Substitutions in a Minibinder Against the ATP Synthase Epsilon Chain

The target was the ATP synthase epsilon chain of Oceanirhabdus seepicola.

Target sequence: MMKNFKLRILTNDSNVFEGEVVKLFTEDSDGKFEILANHSSLITMIIPCKTRFQSENGEEKILFISKGILKIHNKEVEILCESSEFKEEIDKDRAKKAKERAEKRLTEKSEDIDIKRAKAALLRAEIRLSISE

Starting minibinder: MRVRILSFEEFKRLLFNDSDNRGRRKRISRRFLRRLYRIFNDRQKESPYTPEELMKLFQAFIKDFDDDDDYR

Computed backbone of the complex, before any changes:
């Protein structure tokens, strides 16, 4: 009957996307997974990743999503994330600079928390560059 | 924590109830907090997490939100 569901992607300061989609492909700590309209209810934390969805008109959208909380309920999917950009919105030069800075932080060594932050920044930058290539 | 519906103020108090999350309250918009709150209060029908586990998940999620790390 209906093969679509409502998708809402939000960050702290913006509404990244809201609309009807037919599928969503994303990733949590257990791996990559696909969401269709008949997916059971779920709450999970997604990890920084390349996320894809197919809009109602058949067009595929590709975006970066940082860590986030994903909720599926009653044919609605809501993603609350730290940051997100569609492929076309990714600032490639900024991502390259972020990668370089993270690599320097890792070679210059510091406290364990700074290492964790540098590794997270490196991951985000590498994913963004991979998407925008 | 007992399974019950929290008020928004109670949710905010628990979410920011440690030194690690105090500064983040200022940088997280009310709209975003209300969305987290709705997800938290719907948990008992949809989540495999206990209320305590879900709160820890949310605390972990927001932990580094306001860091000045490059290109979050």
């Amino acid at each position: 009957m209906m093969k679509n569901f409502k998708l809402r992607i939000l960050t702290n300061d913006s509404n990244v996307f809201e609309g009807e989609v037919v599928k969503l492909f994303t990733e949590d700590s257990d791996g990559k997974f696909e969401i269709l309209a008949n997916h059971s209810s779920l709450i999970t934390m997604i990890i920084p990743c390349k996320t894809r969805f197919q809009s109602e008109n058949g067009e595929e959208k590709i975006l970066f999503i940082s860590k986030g909380i994903l909720k599926i309920h009653n044919k609605e999917v809501e993603i609350l994330c730290e940051s997100s950009e569609f492929k076309e919105e990714i600032d490639k030069d900024r991502a390259k600079k972020a990668k370089e800075r993270a690599e320097k932080r890792l070679t210059e060594k510091s406290e364990d928390i700074d290492i964790k932050r540098a590794k997270a920044a490196l991951l985000r930058a590498e994913i963004r560059l991979s998407i925008s290539e | 924590m007992r399974v019950r519906i929290l008020s928004f103020e109670e949710f905010k108090r628990l979410l920011f109830n440690d030194s690690d999350n105090r500064g983040r309250r200022k940088r997280i918009s009310r709209r975003f907090l209300r969305r987290l709150y709705r997800i938290f209060n719907d948990r008992q029908k949809e989540s495999p997490y206990t209320p305590e586990e879900l709160m820890k998940l949310f605390q972990a999620f927001i932990k580094d939100f306001d860091d000045d790390d490059d290109y979050r």

All structures and changes in binding were computed predictions, not measurements.

The first candidate changed binder glutamate 46 to glutamine, serine 47 to threonine and aspartate 68 to glutamate. Glu46 had hydrogen-bonded to target Ser41 and His73, Ser47 had grazed target Ile43, and Asp68 had lacked a steady partner. Applied to the starting design, the initial incumbent, these substitutions were predicted to be neutral for binding. Glu68 formed salt bridges with target Arg124 and Arg128, perhaps offset by the hydrogen bonds lost at binder position 46.

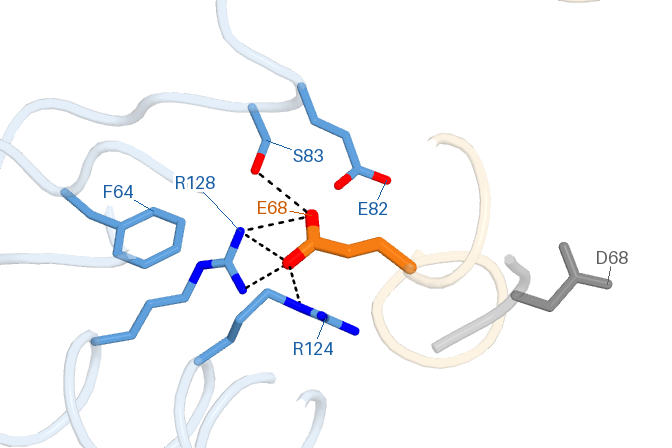
Aspartate 68 to glutamate near target Ser83, Arg124 and Arg128, with the old side chain gray, the new one orange and target residues blue. These views use one predicted model apiece and draw its polar contacts as dashes; the discussion ignores those that don't recur across predictions.

The next candidate changed isoleucine 28 to glutamine, leucine 36 to methionine and phenylalanine 65 to arginine, positions lying against target Asn12, Leu80 and Glu82, respectively. The prediction amounted to a setback. All three kept their neighbours, but binder Ser29 and Phe61 each lost a hydrogen bond, suggesting that the cost was indirect.

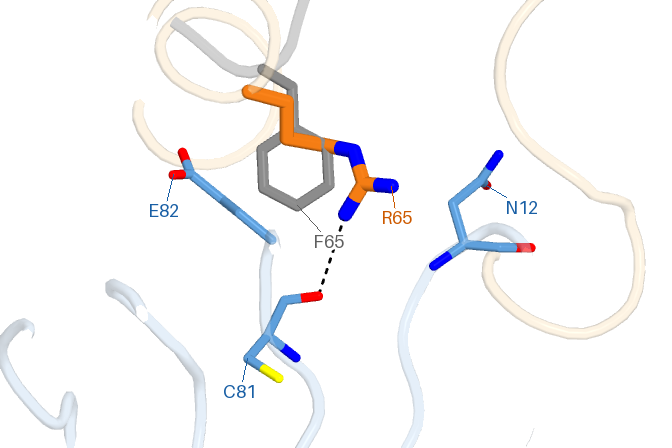
Phenylalanine 65 to arginine, with target Asn12 and Glu82.

Glutamate 46 to glutamine and serine 47 to threonine were then tried as a pair, beside target Ser41, Ile43 and His73. Predicted affinity stayed level with the incumbent's. Gln46 rested against its partners without hydrogen bonding, implying that those bonds contributed little.

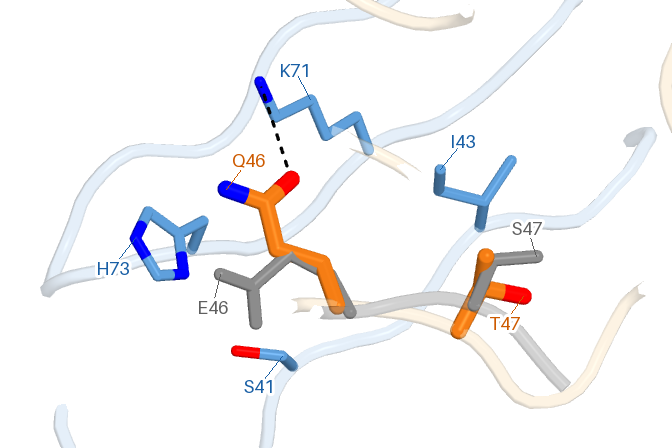
Glutamate 46 to glutamine and serine 47 to threonine, with target Ser41, Ile43 and His73.

Arginine 27 to asparagine and arginine 72 to tryptophan replaced residues whose backbones had bonded to the target, the former to Asn12 and the latter to Ser83 and Arg128. Where both were made, modelled affinity was preserved. Asn27 kept its backbone bond, while the terminal Trp72 exchanged its bonds for possibly equivalent packing against target Glu85 and Arg94.

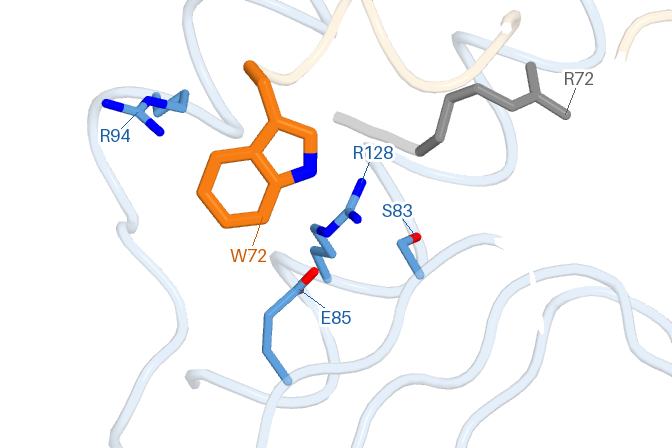
Arginine 72 to tryptophan, with target Glu85, Arg94 and Arg128.

Glutamate 46 to aspartate shortened the partner of target Ser41 and His73, while alanine 60 to glycine removed a methyl group near target Lys67. This candidate showed unchanged predicted binding. Asp46 made no lasting contact, again suggesting that the glutamate was dispensable.

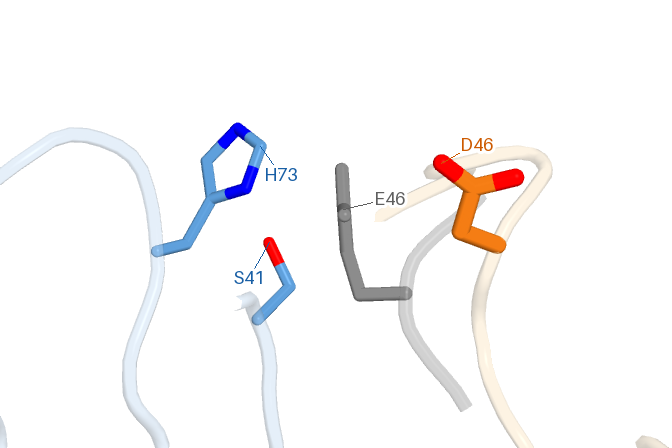
Glutamate 46 to aspartate, with target Ser41 and His73.

Glutamate 46 to serine came with leucine 57 to histidine and aspartate 69 to proline. Leu57 had covered target Met45 and Ile69, whereas Asp69 had only brushed target Arg105 and Arg124. Together they were predicted to be neutral. His57 lost target Ile69, but a backbone hydrogen bond between Ser46 and target Ile43 may have compensated.

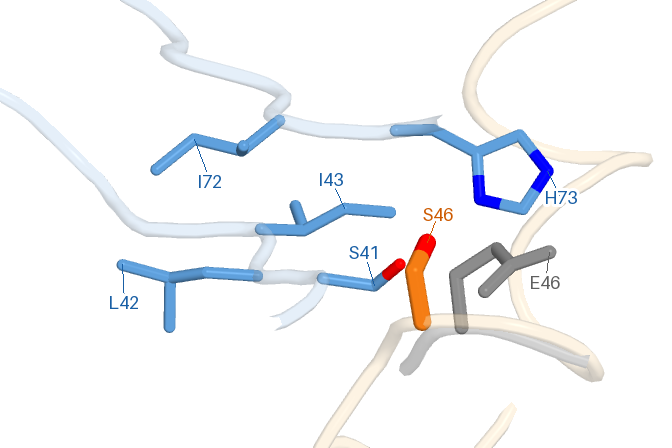
Glutamate 46 to serine, with target Ser41, Ile43 and His73.

Arginine 27 to isoleucine, beside target Asn12, accompanied arginine 35 to tyrosine. Arg35 had lain across target Leu10 and Leu80, paired with Glu78 but close to the like-charged Arg8. The computed result was a neutral change. Ile27 kept the backbone bond and Tyr35 the packing, while binder Arg38 took over the salt bridge, plausibly preserving the balance.

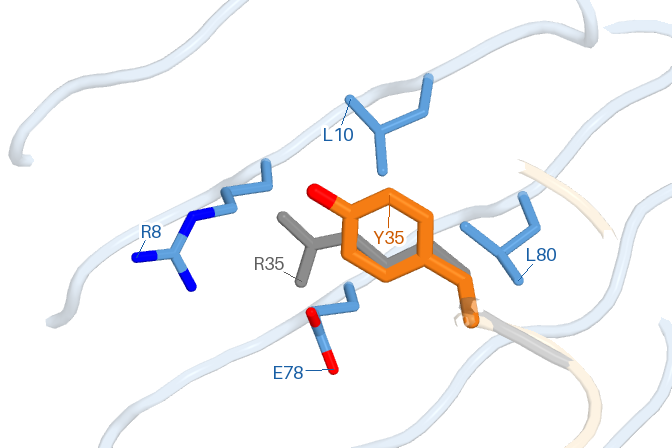
Arginine 35 to tyrosine, with target Arg8, Leu10, Glu78 and Leu80.

Another candidate combined aspartate 42 to asparagine, phenylalanine 61 to tyrosine and aspartate 64 to proline. Asp42 had paired with target Lys71, Phe61 had nestled among target Lys67, Gly68, Ile69 and Cys81, and Asp64 had made only glancing contacts. Predicted affinity fell far below the incumbent's. The salt bridge vanished, and Tyr61 lost target Ile69 and Cys81. A hydroxyl may suit this nonpolar patch poorly, although the lost charge or the rigid proline could also have been responsible.

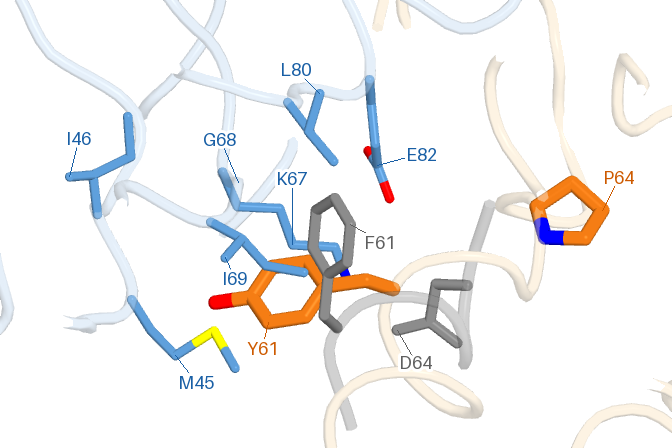
Phenylalanine 61 to tyrosine and aspartate 64 to proline, with target Lys67, Gly68 and Ile69.

Arginine 31 to lysine, at a position without steady contacts, was paired with tyrosine 71 to phenylalanine. Tyr71 had leaned on target Arg94, Ala95 and Arg128 and bonded to the backbone of target Asp91. With these substitutions, computed affinity held. Phe71 lost that bond but stayed against the target's helices, suggesting that the hydroxyl was unnecessary.

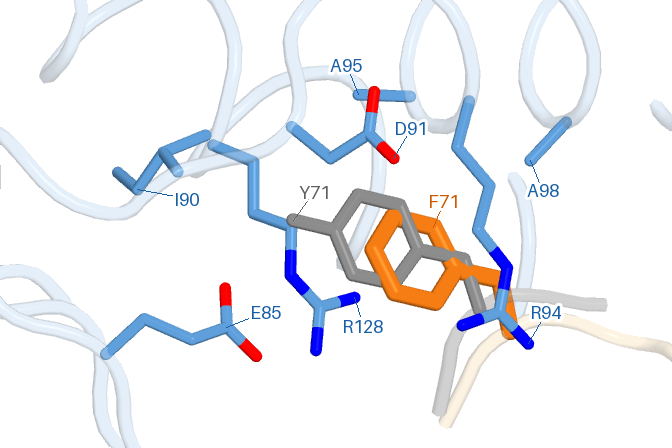
Tyrosine 71 to phenylalanine, with target Asp91, Arg94, Ala95 and Arg128.

Phenylalanine 32 to tryptophan, leucine 36 to tyrosine and phenylalanine 61 to tyrosine enlarged two residues touching target Leu80 and one touching target Ile69. The candidate showed far poorer predicted binding. It could not be placed reliably on the target, so crowding of these sites remained a conjecture.

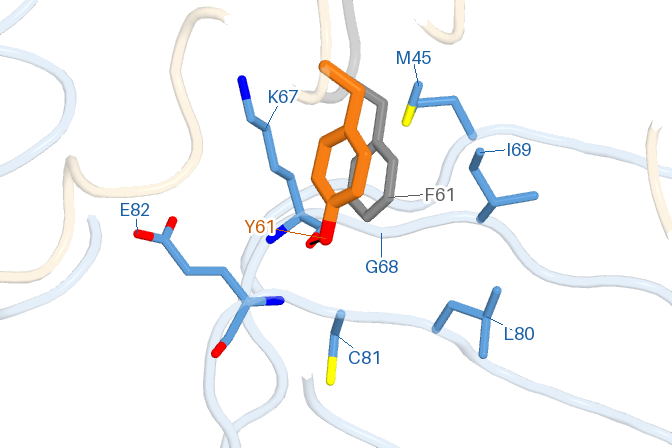
Phenylalanine 61 to tyrosine, with target Ile69, Leu80 and Cys81.

Leucine 54 to methionine altered a marginal contact with target Ile43, and phenylalanine 65 to threonine removed a ring that had rested on target Glu82. The pair was predicted to be detrimental to binding. Thr65 had no stable partner. Both candidates lacking Phe65 had fared worse, suggesting that this loop benefited from the ring, though neither isolated it.

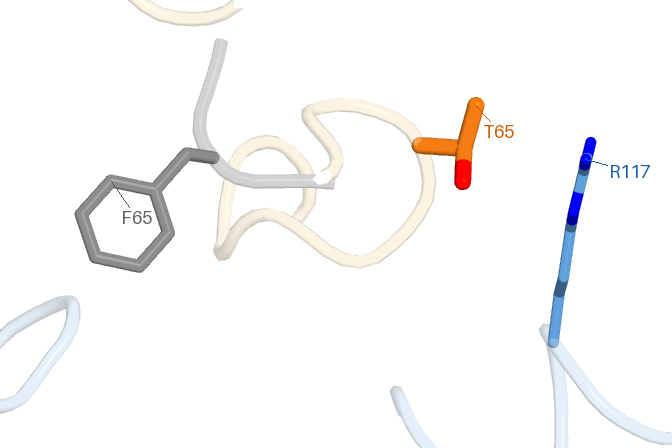
Phenylalanine 65 to threonine, with target Arg117.

Arginine 43 to alanine was combined with glutamate 46 to glutamine and aspartate 68 to glutamate. Binder Arg43 had scarcely reached target Ile43, Glu46 had bonded to target Ser41 and His73, and Asp68 had been unengaged. The prediction was an improvement, and this candidate became the incumbent. Binder Ala43 and Tyr49 settled against target Ile43, Gln46 bonded to target His73, and the longer Glu68 bridged target Arg124 and Arg128. Because the latter two substitutions had been neutral alongside Thr47, removing the bulky arginine plausibly helped by allowing closer packing, although it was never tested alone.

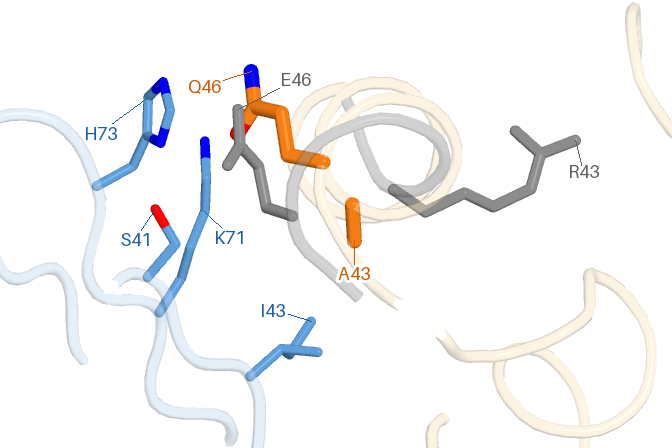
Arginine 43 to alanine and glutamate 46 to glutamine, with target Ile43 and His73.

On this background came aspartate 42 to glutamate and aspartate 66 to glycine. Asp42 had formed the salt bridge to target Lys71, and Asp66 had skirted target Glu82. Predicted affinity rose, and both were carried into a new incumbent. Glu42 added packing to the salt bridge, despite nearing target Glu78, while the backbones of Gly66 and Asp67 bonded to target Glu82. Longer reach, or a more flexible loop with less charge repulsion, could explain the gain.

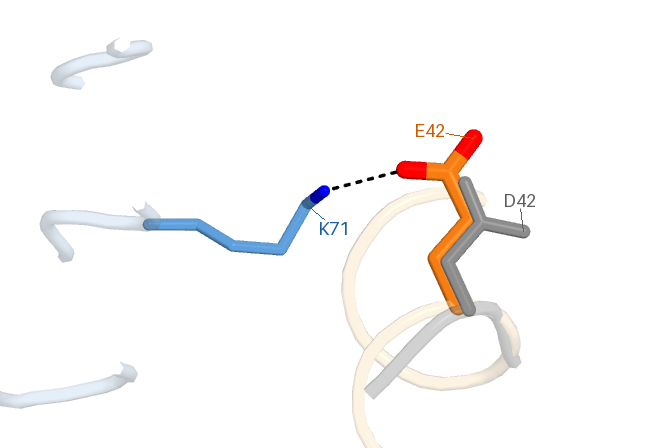
Aspartate 42 to glutamate, with target Lys71.

Phenylalanine 32 to histidine and aspartate 67 to glutamate followed. Phe32 had sat against target Thr11, Asn12 and Leu80, and Asp67 had engaged target Glu82 and Arg117. Where both were made, modelled affinity dropped sharply. His32 kept its neighbours and bonded to the backbone of target Cys81, while Glu67 retained only the salt bridge to Arg117. Burying a polar ring may have cost more than its hydrogen bond returned.

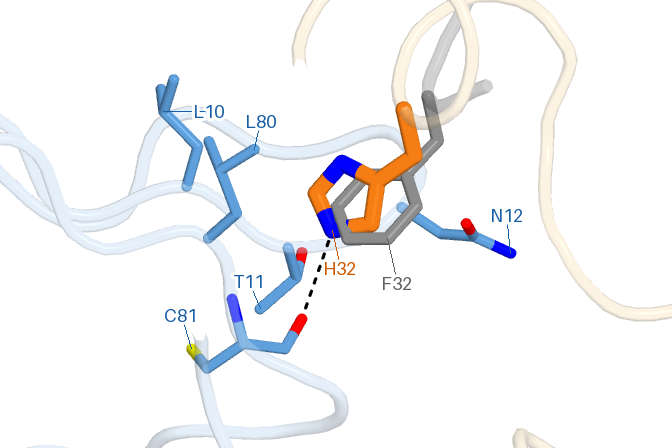
Phenylalanine 32 to histidine, with target Thr11, Asn12, Leu80 and Cys81.

Aspartate 67 to glutamate recurred with isoleucine 28 to methionine and proline 48 to glycine, two loop positions with little or no target contact. This candidate showed essentially unchanged predicted binding. Glu67 held both target Glu82 and Arg117, and its tolerance here pointed to His32 as the likelier cause of the preceding loss.

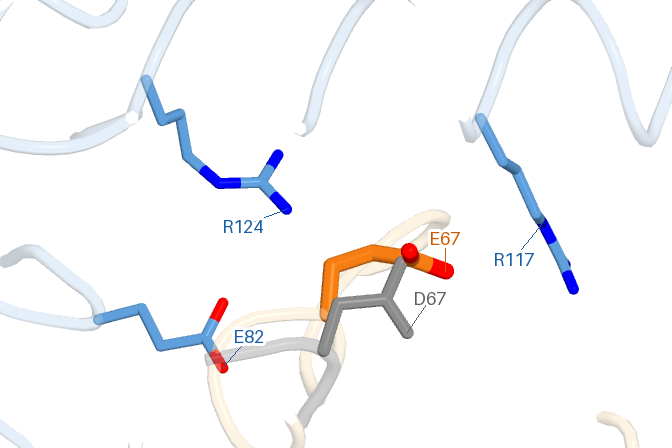
Aspartate 67 to glutamate, with target Glu82, Arg117 and Arg124.

Isoleucine 39 to lysine, leucine 57 to isoleucine and phenylalanine 61 to leucine altered residues that had together covered target Met45, Ile69, Leu80 and Cys81. Applied to the incumbent, they were predicted to be severely detrimental. Lys39 paired with target Glu78 but left Leu80, Ile57 made only faint contact, and Leu61 fell short of target Leu80 and Cys81. The new salt bridge apparently could not replace the lost hydrophobic packing.

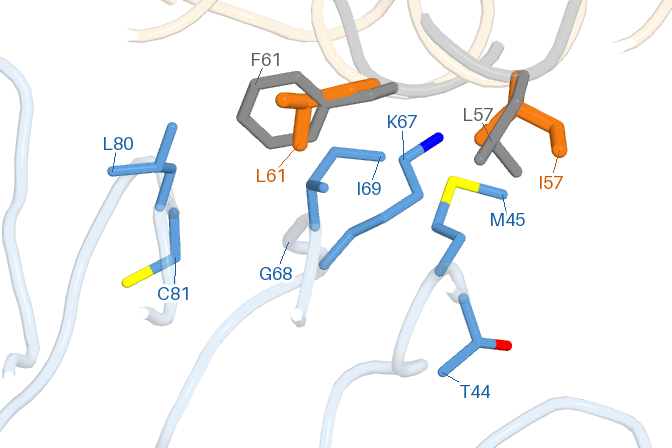
Phenylalanine 61 to leucine and leucine 57 to isoleucine, with target Met45, Ile69, Leu80 and Cys81.

The best design carried Glu42, Ala43, Gln46, Gly66 and Glu68, and was predicted to bind far better than the starting minibinder, with a confidently modelled interface.

Its sequence was: MRVRILSFEEFKRLLFNDSDNRGRRKRISRRFLRRLYRIFNEAQKQSPYTPEELMKLFQAFIKDFGDEDDYR

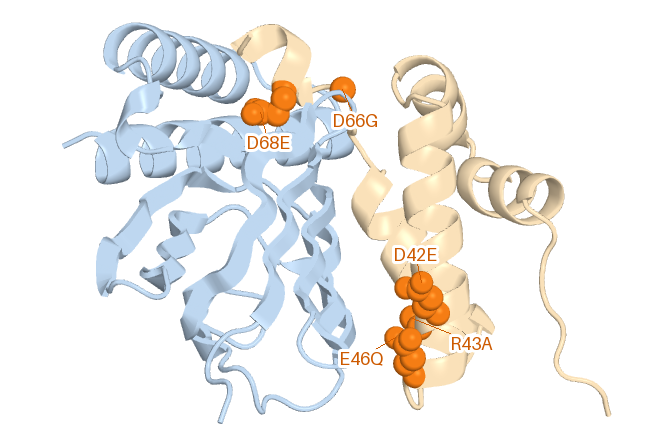
The final complex, with the target pale blue, the binder pale orange and side chains differing from the start as orange spheres.

Overall, the predictions favored a binder that covered the target's nonpolar strand residues Ile43, Met45, Ile69 and Leu80 with closely fitting side chains. On evidence from combined substitutions, this meant phenylalanine at binder positions 32 and 61, aliphatic residues at 36, 39 and 57, and a small residue at 43. Around this core they favored Phe65 followed by glycine, and glutamates at 42 and 68 reaching target Lys71, Arg124 and Arg128. Binder positions 27, 35, 46 and 72 tolerated change, and either ring tried served at 71. The predictions disfavored candidates that resized the central phenylalanines or made them more polar, even when new hydrogen bonds or salt bridges formed.